# Minibinder design against a restriction endonuclease

The target was a restriction endonuclease from an Acidimicrobiales bacterium, or possibly one domain of it.

Target sequence: MSLDDALSRRFAEITEEIHGLYSAADDEEWSSSPFGWIKTKASRTVDAIGEKLVSAWCDDLGLDVVRTGDTEADRLVEGHRVEIKFSTRWQNGEYRFQQIRDQRYDFLFALGLSPSSVHGWMIPKSVLLEHVIGQMGQHTGAGAADTDWLAVVPGEEPPWLRACGGSLGDVTVILETLRRPVRD

Starting binder sequence: MLRIEVEPKNYSDAFLQLNAILKKYRSERVKEQIREKLQEIAKSGNKKKSVILEIEDEDIEEAEQ

A model of the two together, with the target as the first chain:
């Protein structure tokens, strides 16, 4: 820190004392996380990072991943139309995947990042239509008009979501079952 | 060996049921069977089929660890 006089340096000390009043254990956990840098980005940038992470992970697994060329799904993964949603863990321990709509995709991939763990669910659209989309009379707590969303505490998923993934390892083996023959 | 039979309604139902089995019996043998069955269902144009997975004793023992 390069401050040019004694009063500015003292003011900086006072600022750090006040920072301590607003610091939480959650902030410390994120600051030592390999994923912590993502938390410092604007919401639109965070969404784009999530899309790149899922795409890069699928590519690293040897799956065919390309853009769809439309706004109804983010990627084609092994020929399936995939919508990507991304959440970092909220202070209450939940992931919250927002703006889930009835659009033209086959699967929704929900990526969750905690300070020291990664979670993922590869969710067929039919499952979302049954449990998430159109459930306005049975709110999951979202107050935003015309949006559906999914809140989940990892490890406490309902059975229908647990079947789609869980830990990074769980969803990775699930993703690998979608691989097509090389000469398809 | 354990034989597990499912009667999926469609591709999405097959995906869910077969991958639930894979989560319990995590092996390359089971994963490859599931991959092949999903490709067969995709090629058959939604015709529902009885699907049988064969879980070897080695994979059963590993899952019990």
């Amino acid at each position: 820190m390069s401050l040019d006089d004694a009063l500015s340096r003292r003011f900086a000390e006072i600022t750090e004392e006040i920072h301590g009043l607003y610091s939480a254990a959650d902030d410390e956990e994120w600051s030592s996380s390999p994923f912590g840098w993502i938390k410092t980005k604007a919401s639109r940038t965070v969404d784009a990072i999530g899309e790149k992470l899922v795409s890069a992970w699928c590519d690293d697994l040897g799956l065919d991943v390309v853009r769809t060329g439309d706004t109804e799904a983010d990627r084609l993964v092994e020929g399936h139309r995939v919508e990507i949603k991304f959440s970092t863990r909220w202070q209450n321990g939940e992931y919250r995947f927002q703006q889930i709509r009835d659009q033209r995709y086959d699967f929704l991939f929900a990526l969750g990042l905690s300070p020291s763990s990664v979670h993922g669910w590869m969710i067929p659209k039919s499952v979302l239509l049954e449990h998430v989309i159109g459930q306005m009379g049975q709110h999951t707590g979202a107050g935003a008009a015309d949006t559906d969303w999914l809140a989940v505490v990892p490890g406490e998923e309902p059975p229908w979501l647990r079947a789609c993934g869980g830990s990074l390892g769980d969803v990775t083996v699930i993703l690998e079952t979608l691989r097509r023959p090389v000469r398809d | 060996m354990l034989r597990i039979e499912v009667e999926p309604k469609n591709y999405s139902d097959a995906f869910l049921q077969l991958n639930a089995i894979l989560k319990k019996y995590r092996s390359e043998r089971v994963k490859e069977q599931i991959r092949e069955k999903l490709q067969e269902i995709a090629k058959s144009g939604n015709k529902k089929k009885s699907v049988i997975l064969e879980i070897e004793d080695e994979d059963i023992e590993e899952a019990e660890q």

All structures and binding effects described here were predicted by computation, not measured.

1. The first candidate made the binder swaps Leu16Glu/Asn19Asp/Leu22Gln in helix 1. Leu16 had rested on target Val127 and Ala163, Leu22 on target Val173, and Asn19 on target Ile174, with a hydrogen bond to Thr177. The prediction read as a probable large loss in affinity relative to the starting design, which remained the incumbent. No reliable bound structure emerged, perhaps because charged and polar groups now faced a largely nonpolar surface.

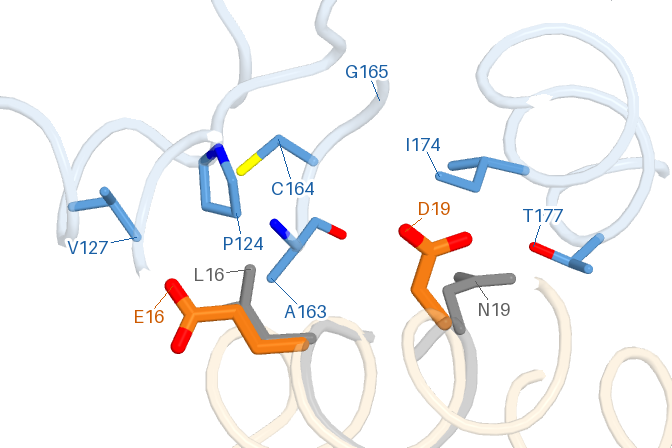
Leu16Glu/Asn19Asp laid onto the earlier design's pose near target Val127, Ala163, Ile174 and Thr177, with old side chains gray, new ones orange and target residues blue. Throughout, dashed lines are the polar contacts of just the one model drawn; the description keeps to bonds found in a majority of the models.

2. Phe15Met replaced a helix 1 ring that sat against target Phe107, Met122, Pro124, Ile174 and Leu178. With this swap, the binder was expected to grip far more loosely than the incumbent. It could not be placed on the target with confidence. Methionine is also hydrophobic, so the patch probably needed the breadth and rigidity of the ring.

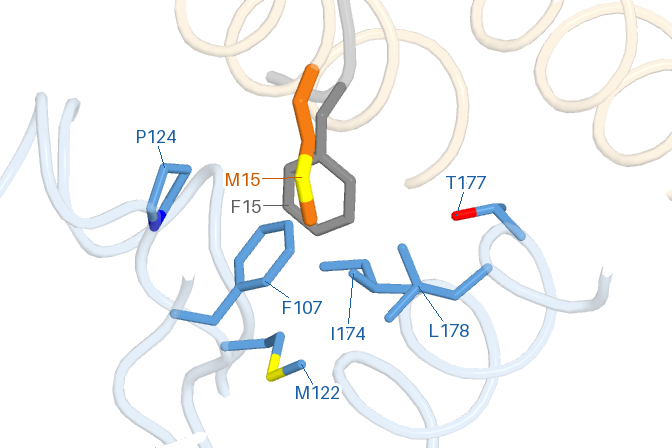
Phe15Met among target Phe107, Met122, Pro124, Ile174 and Leu178.

3. Arg26Asn/Ile34Asn/Arg35Gln altered helix 2 and the loop before it. Arg26 had formed a salt bridge with target Asp170 and touched Val173. Binder Ile34 and Arg35 had both met target Thr177, and the arginine had also hydrogen-bonded to the backbone of target Arg179. The predicted effect on binding was strongly negative. The complex became uncertain, plausibly through losses of both charge pairing and packing, though no single swap could be blamed.

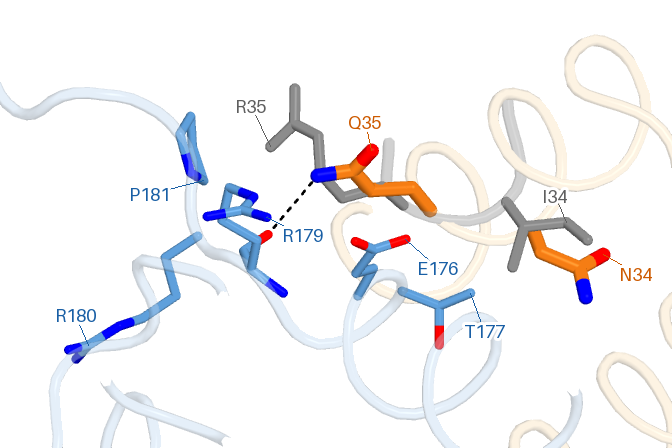
Ile34Asn/Arg35Gln near target Glu176, Thr177 and Arg179.

4. Asn19Met changed the helix 1 residue that touched target Ile174 and hydrogen-bonded to Thr177. For this variant, modelled binding deteriorated. Methionine reached both residues but made no hydrogen bond. Binder Phe15 left target Met122, Ile174 and Leu178 and picked up Cys164, while binder Ser12 and Leu16 gained target Ser126 and Trp160, respectively. The longer side chain may have shifted the helix and unseated the ring.

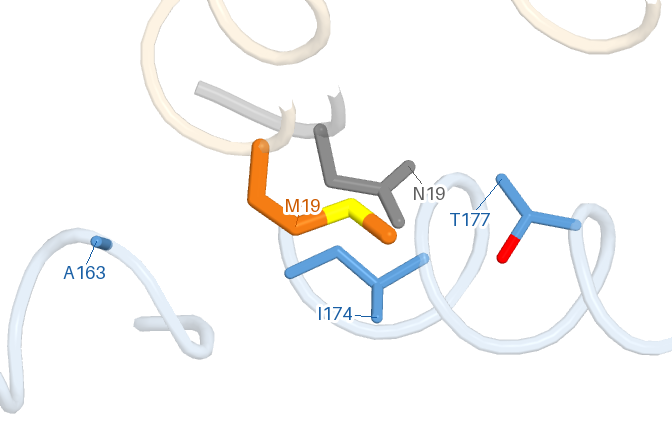
Asn19Met beside target Ala163, Ile174 and Thr177.

5. Phe15His/Leu16Ile/Arg26Glu changed the ring on the target's hydrophobic patch, the leucine on target Val127 and Ala163, and the arginine paired with target Asp170. Judged against the incumbent, the candidate's predicted hold was much looser. No dependable binding geometry was found. A more polar ring, a β-branched residue in the helix and an acid facing an acid could each have contributed.

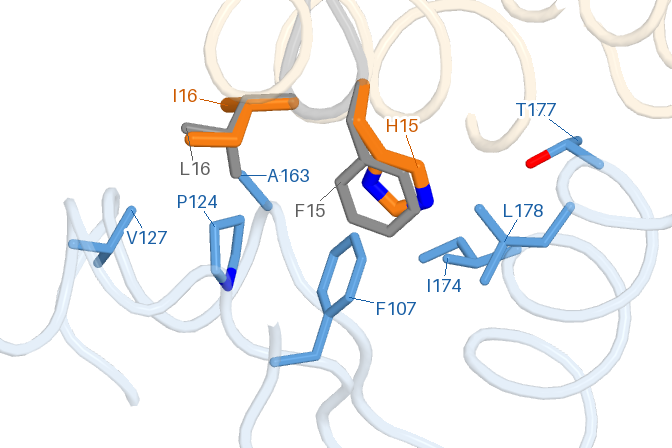
Phe15His/Leu16Ile laid onto the earlier design's pose near target Phe107, Pro124, Val127 and Ala163.

6. Phe15Ile/Leu16Tyr/Arg26Gln replaced the same binder residues, whose partners included target Phe107, Val127 and Asp170, respectively. The computed verdict was a probable steep drop in affinity. The binder's position was again unresolved. Removing the ring, enlarging its neighbor and giving up the salt bridge were all possible causes.

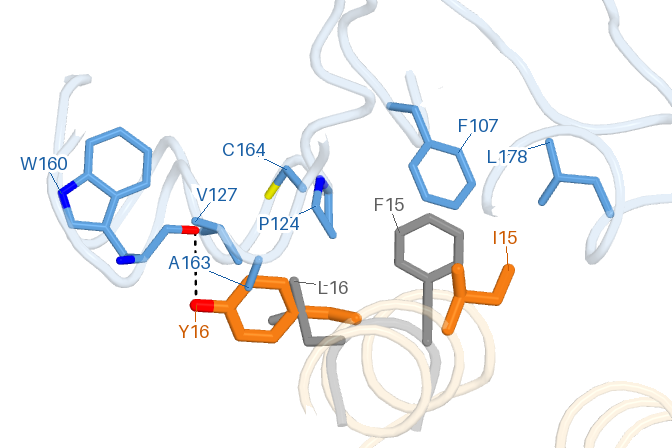
Phe15Ile/Leu16Tyr near target Phe107, Pro124, Val127 and Trp160.

7. Tyr11Asp exchanged a helix 1 tyrosine that leaned on target His80. Once the swap was made, the binder was predicted to grip more loosely than the incumbent. Aspartate found no lasting partner, and binder Asn19 lost its hydrogen bond to target Thr177. The new side chain was probably too short to cover the surface that tyrosine had reached.

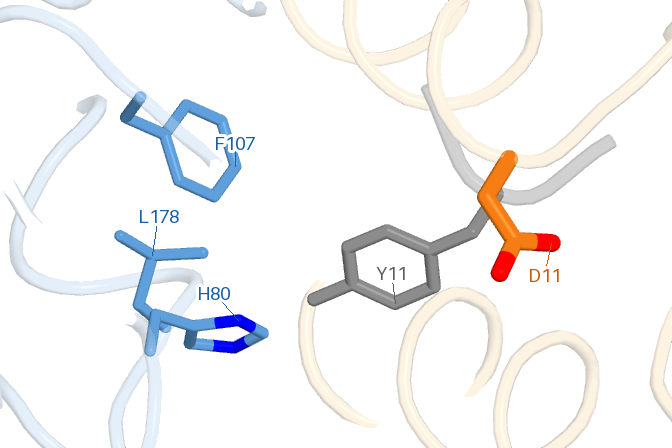
Tyr11Asp with target His80, Phe107 and Leu178.

8. Leu38Thr altered a helix 2 leucine lying against target Thr177. The modelled effect on binding was negative. Threonine made no consistent contact, binder Phe15 lost target Leu178, and binder Asn19 lost its hydrogen bond. Binder Arg26 shifted its packing from target Val173 to Asp170, and binder Arg35 gained a hydrogen bond to the backbone of target Glu176. A smaller, β-branched residue may have changed how the helices sat.

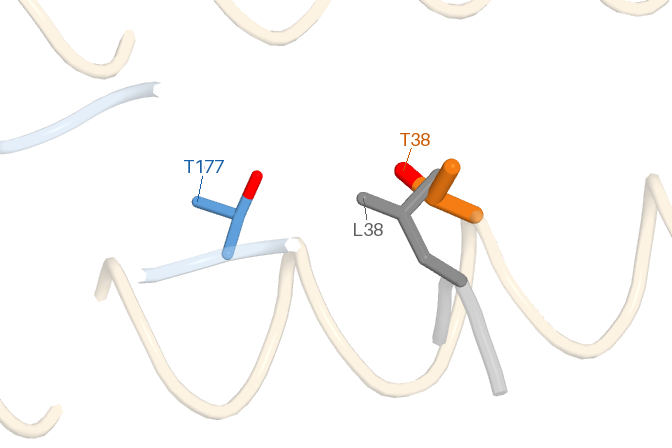
Leu38Thr beside target Thr177.

9. Ala42Glu changed a helix 2 alanine that had no regular contact with the target. For this variant, predicted binding improved, and it became the incumbent. The glutamate only grazed target His80. A polar attraction to the histidine may have helped, but so light a contact did not fully explain the gain.

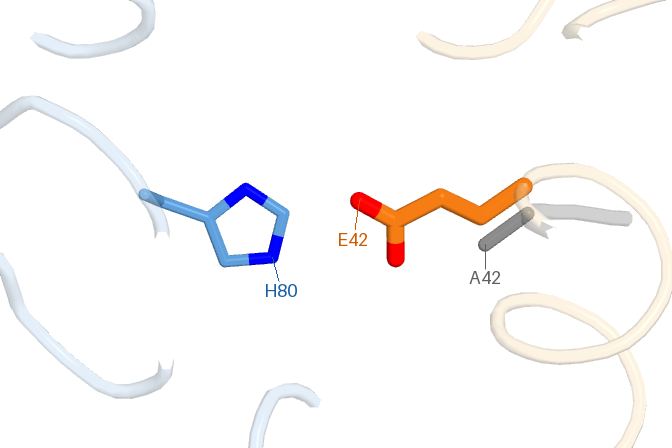
Ala42Glu near target His80.

10. Leu22Phe replaced the helix 1 leucine resting on target Val173. Compared with the new incumbent, the candidate's computed hold was far looser. It yielded no trustworthy complex. Since the position stayed hydrophobic, the likely difficulty was fitting a bulky, rigid ring where leucine had been.

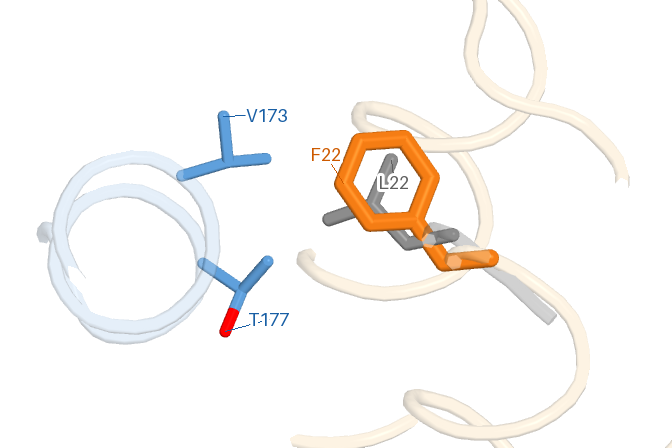
Leu22Phe with target Val173 and Thr177.

11. Ser12Asp changed a helix 1 serine that, in the incumbent, touched target Pro124 and hydrogen-bonded to Ser126. The prediction pointed to a gain in affinity, and the swap was carried forward with Ala42Glu. Aspartate kept both interactions and also packed against target Ser126. Its carboxylate was plausibly a better acceptor for that serine's hydrogen bond.

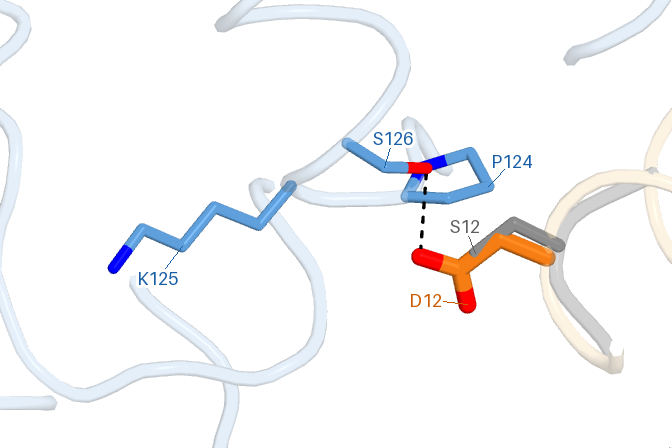
Ser12Asp beside target Pro124, Lys125 and Ser126.

12. Pro8Phe exchanged a loop proline with no persistent partner on the target. With it in place, the binder was expected to grip about as tightly as the incumbent, which was retained. Phenylalanine also stayed off the target, probably explaining the tie. Elsewhere, binder Glu42 gained a hydrogen bond to target His80, while binder Lys23 and Lys31 lost packing against target Ile174 and Glu176, respectively.

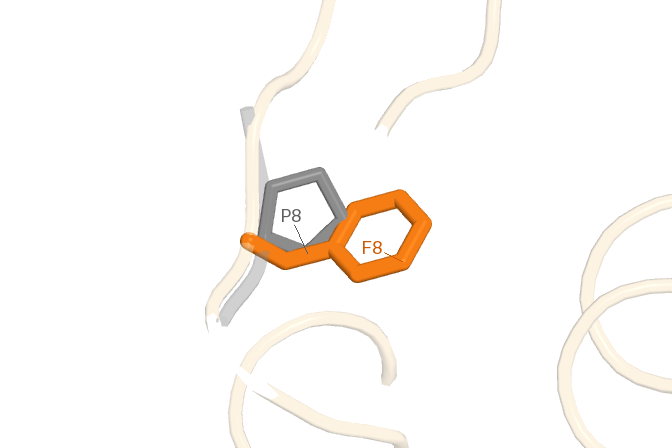
Pro8Phe, with no target residue near enough to be drawn.

13. Phe15Leu/Asn19Met/Lys23Leu ran along one face of helix 1. Phe15 had covered the hydrophobic patch and Asn19 had touched target Ile174. Binder Lys23 had also touched that isoleucine, paired with target Asp170 and hydrogen-bonded to the target backbone at Arg162 and Gly165. The computed effect on binding was severely negative. No credible bound arrangement remained. Asn19Met had already been unfavorable alone, and losing the ring and the lysine's polar bonds probably added to the cost.

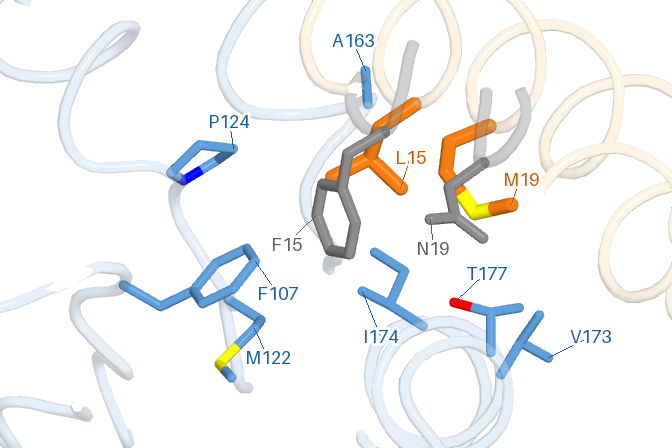
Phe15Leu/Asn19Met near target Phe107, Met122, Pro124, Ile174 and Thr177.

14. Leu38Val replaced a leucine that by now only brushed target Thr177. For this variant, predicted binding deteriorated sharply. Valine did not stay in touch with the target, although binder Glu42 gained a hydrogen bond to target His80. These contacts did not explain so large a loss. Valine and threonine are both shorter than leucine and β-branched, so both may have supported helix 2 poorly.

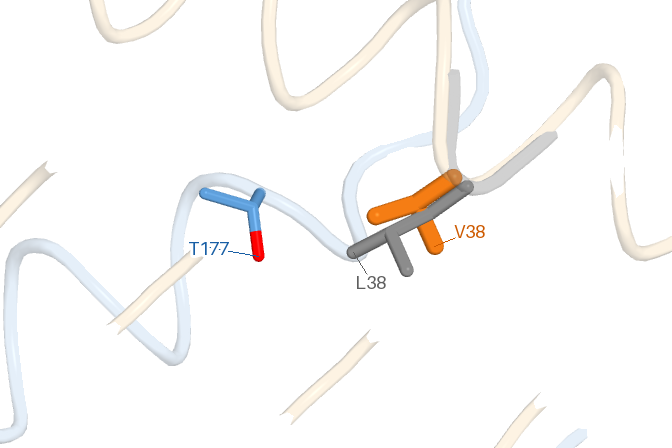
Leu38Val beside target Thr177.

15. Lys31Leu changed a helix 2 lysine that lay against target Glu176 and formed a salt bridge with it. Judged against the incumbent, the modelled hold was neither firmer nor looser, and the candidate was not adopted. Leucine kept the packing, while binder Arg35 took over the salt bridge, which probably made up for the missing lysine.

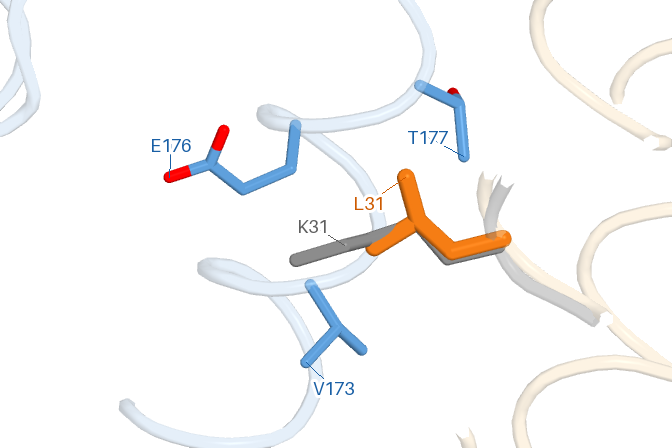
Lys31Leu with target Val173, Glu176 and Thr177.

16. Ile34Phe exchanged the helix 2 isoleucine that met target Thr177. The prediction indicated a large loss in affinity. Phenylalanine still met the threonine, and binder Lys31 gained target Val173. However, binder Phe15 and Lys23 lost target Leu178 and Ile174, respectively, and binder Gln39 lost its hydrogen bond to the backbone of target Arg179. The added bulk may have nudged both helices out of place.

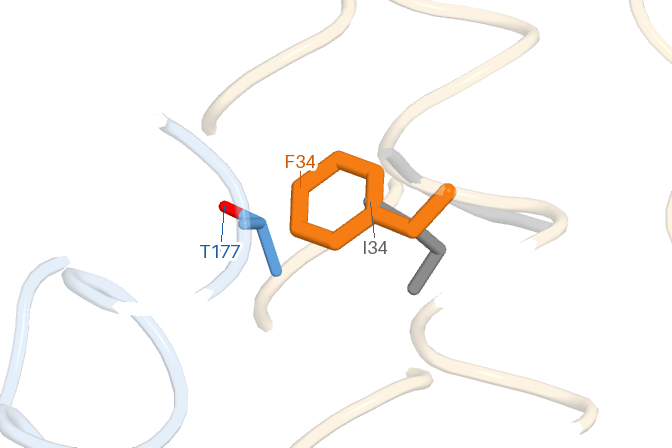
Ile34Phe beside target Thr177.

17. Tyr11Gln/Leu22Met/Lys31Ser involved both helices. The tyrosine had lightly touched target His80, Phe107 and Leu178, the leucine had rested on target Val173, and the lysine had paired with target Glu176. After these swaps, the binder was predicted to grip much more loosely than the incumbent. Gln11 had no stable contact, Met22 stayed on target Val173, and Ser31 merely skimmed target Thr177. Lost contacts at binder positions 11 and 31 were a plausible cause, but the swaps were not tested separately.

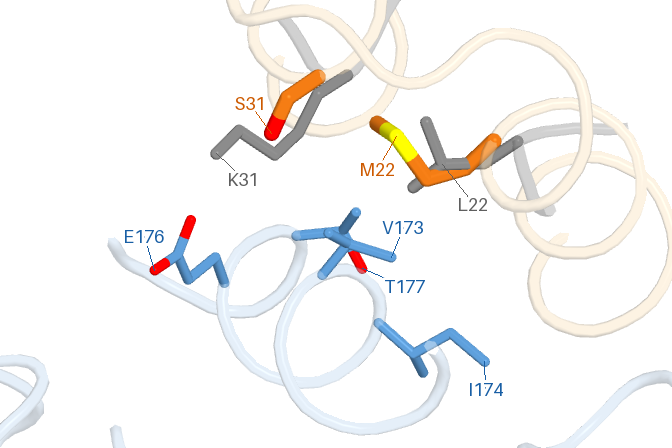
Leu22Met/Lys31Ser near target Val173, Ile174, Glu176 and Thr177.

18. Glu5Lys/Glu28Ser/Lys31Leu changed glutamates in strand 1 and helix 2, neither in regular contact with the target, along with the lysine paired with target Glu176. The predicted effect on binding was positive, and the candidate became the incumbent. Lys5 and Ser28 stayed off the target, Leu31 lay against target Glu176, and binder Arg35 again supplied the salt bridge. Because Lys31Leu alone had been neutral, the gain presumably required one or both of the other swaps. The contacts did not explain it, though a more positive net charge may have suited this acidic target.

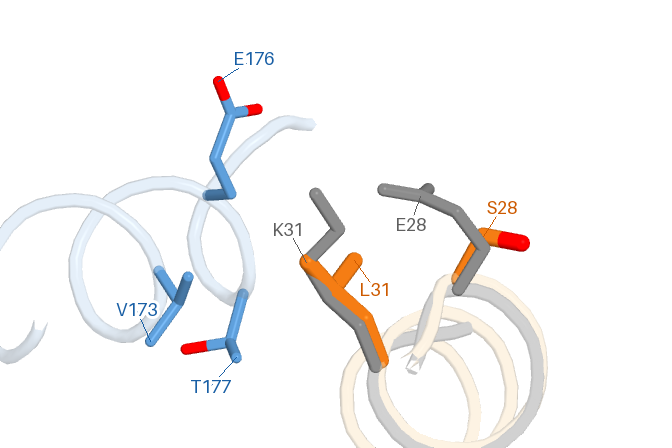
Glu28Ser/Lys31Leu with target Val173, Glu176 and Thr177.

Candidate 18 was the best design overall. It carried Glu5Lys/Ser12Asp/Glu28Ser/Lys31Leu/Ala42Glu and was predicted to bind far better than the starting design.

Final binder sequence: MLRIKVEPKNYDDAFLQLNAILKKYRSSRVLEQIREKLQEIEKSGNKKKSVILEIEDEDIEEAEQ

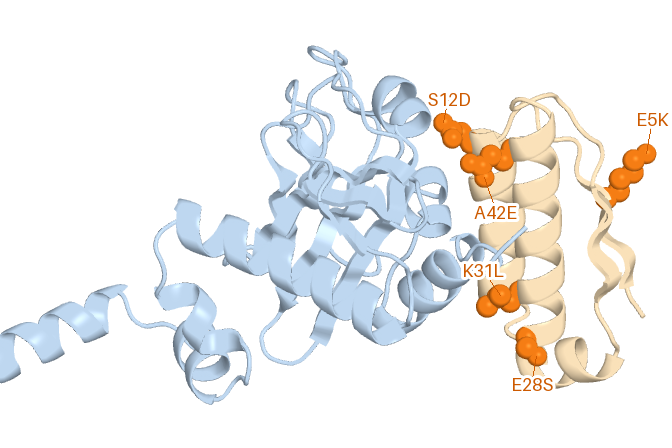
The whole final complex, with the target pale blue, the binder pale orange and side chains that differ from the start as orange spheres.

The predictions favored a binder that kept its hydrophobic center intact. Phe15 covered the target patch of Phe107, Met122, Pro124, Ile174 and Leu178, and every candidate that replaced it fared far worse. Medium-sized aliphatic residues surrounded it: Leu16 on target Pro124 and Val127, Leu22 on target Val173, and Ile34 on target Thr177. In the binder, Asn19 was preferred to methionine, Tyr11 to aspartate, and Leu38 to threonine or valine despite its fading contact.

Around that center, the favored designs met the target's acids with basic side chains. Binder Lys23 and Arg26 paired with target Asp170, and binder Arg35 with target Glu176, although these residues were only ever swapped in combinations. Binder position 31 accepted lysine or leucine. The gains from single swaps came from acids at the edges, Asp12 by target Ser126 and Glu42 near target His80. The predictions argued against phenylalanine at binder positions 22 and 34, short β-branched residues at 38, and turning the 16, 19 and 22 face of helix 1 acidic and polar.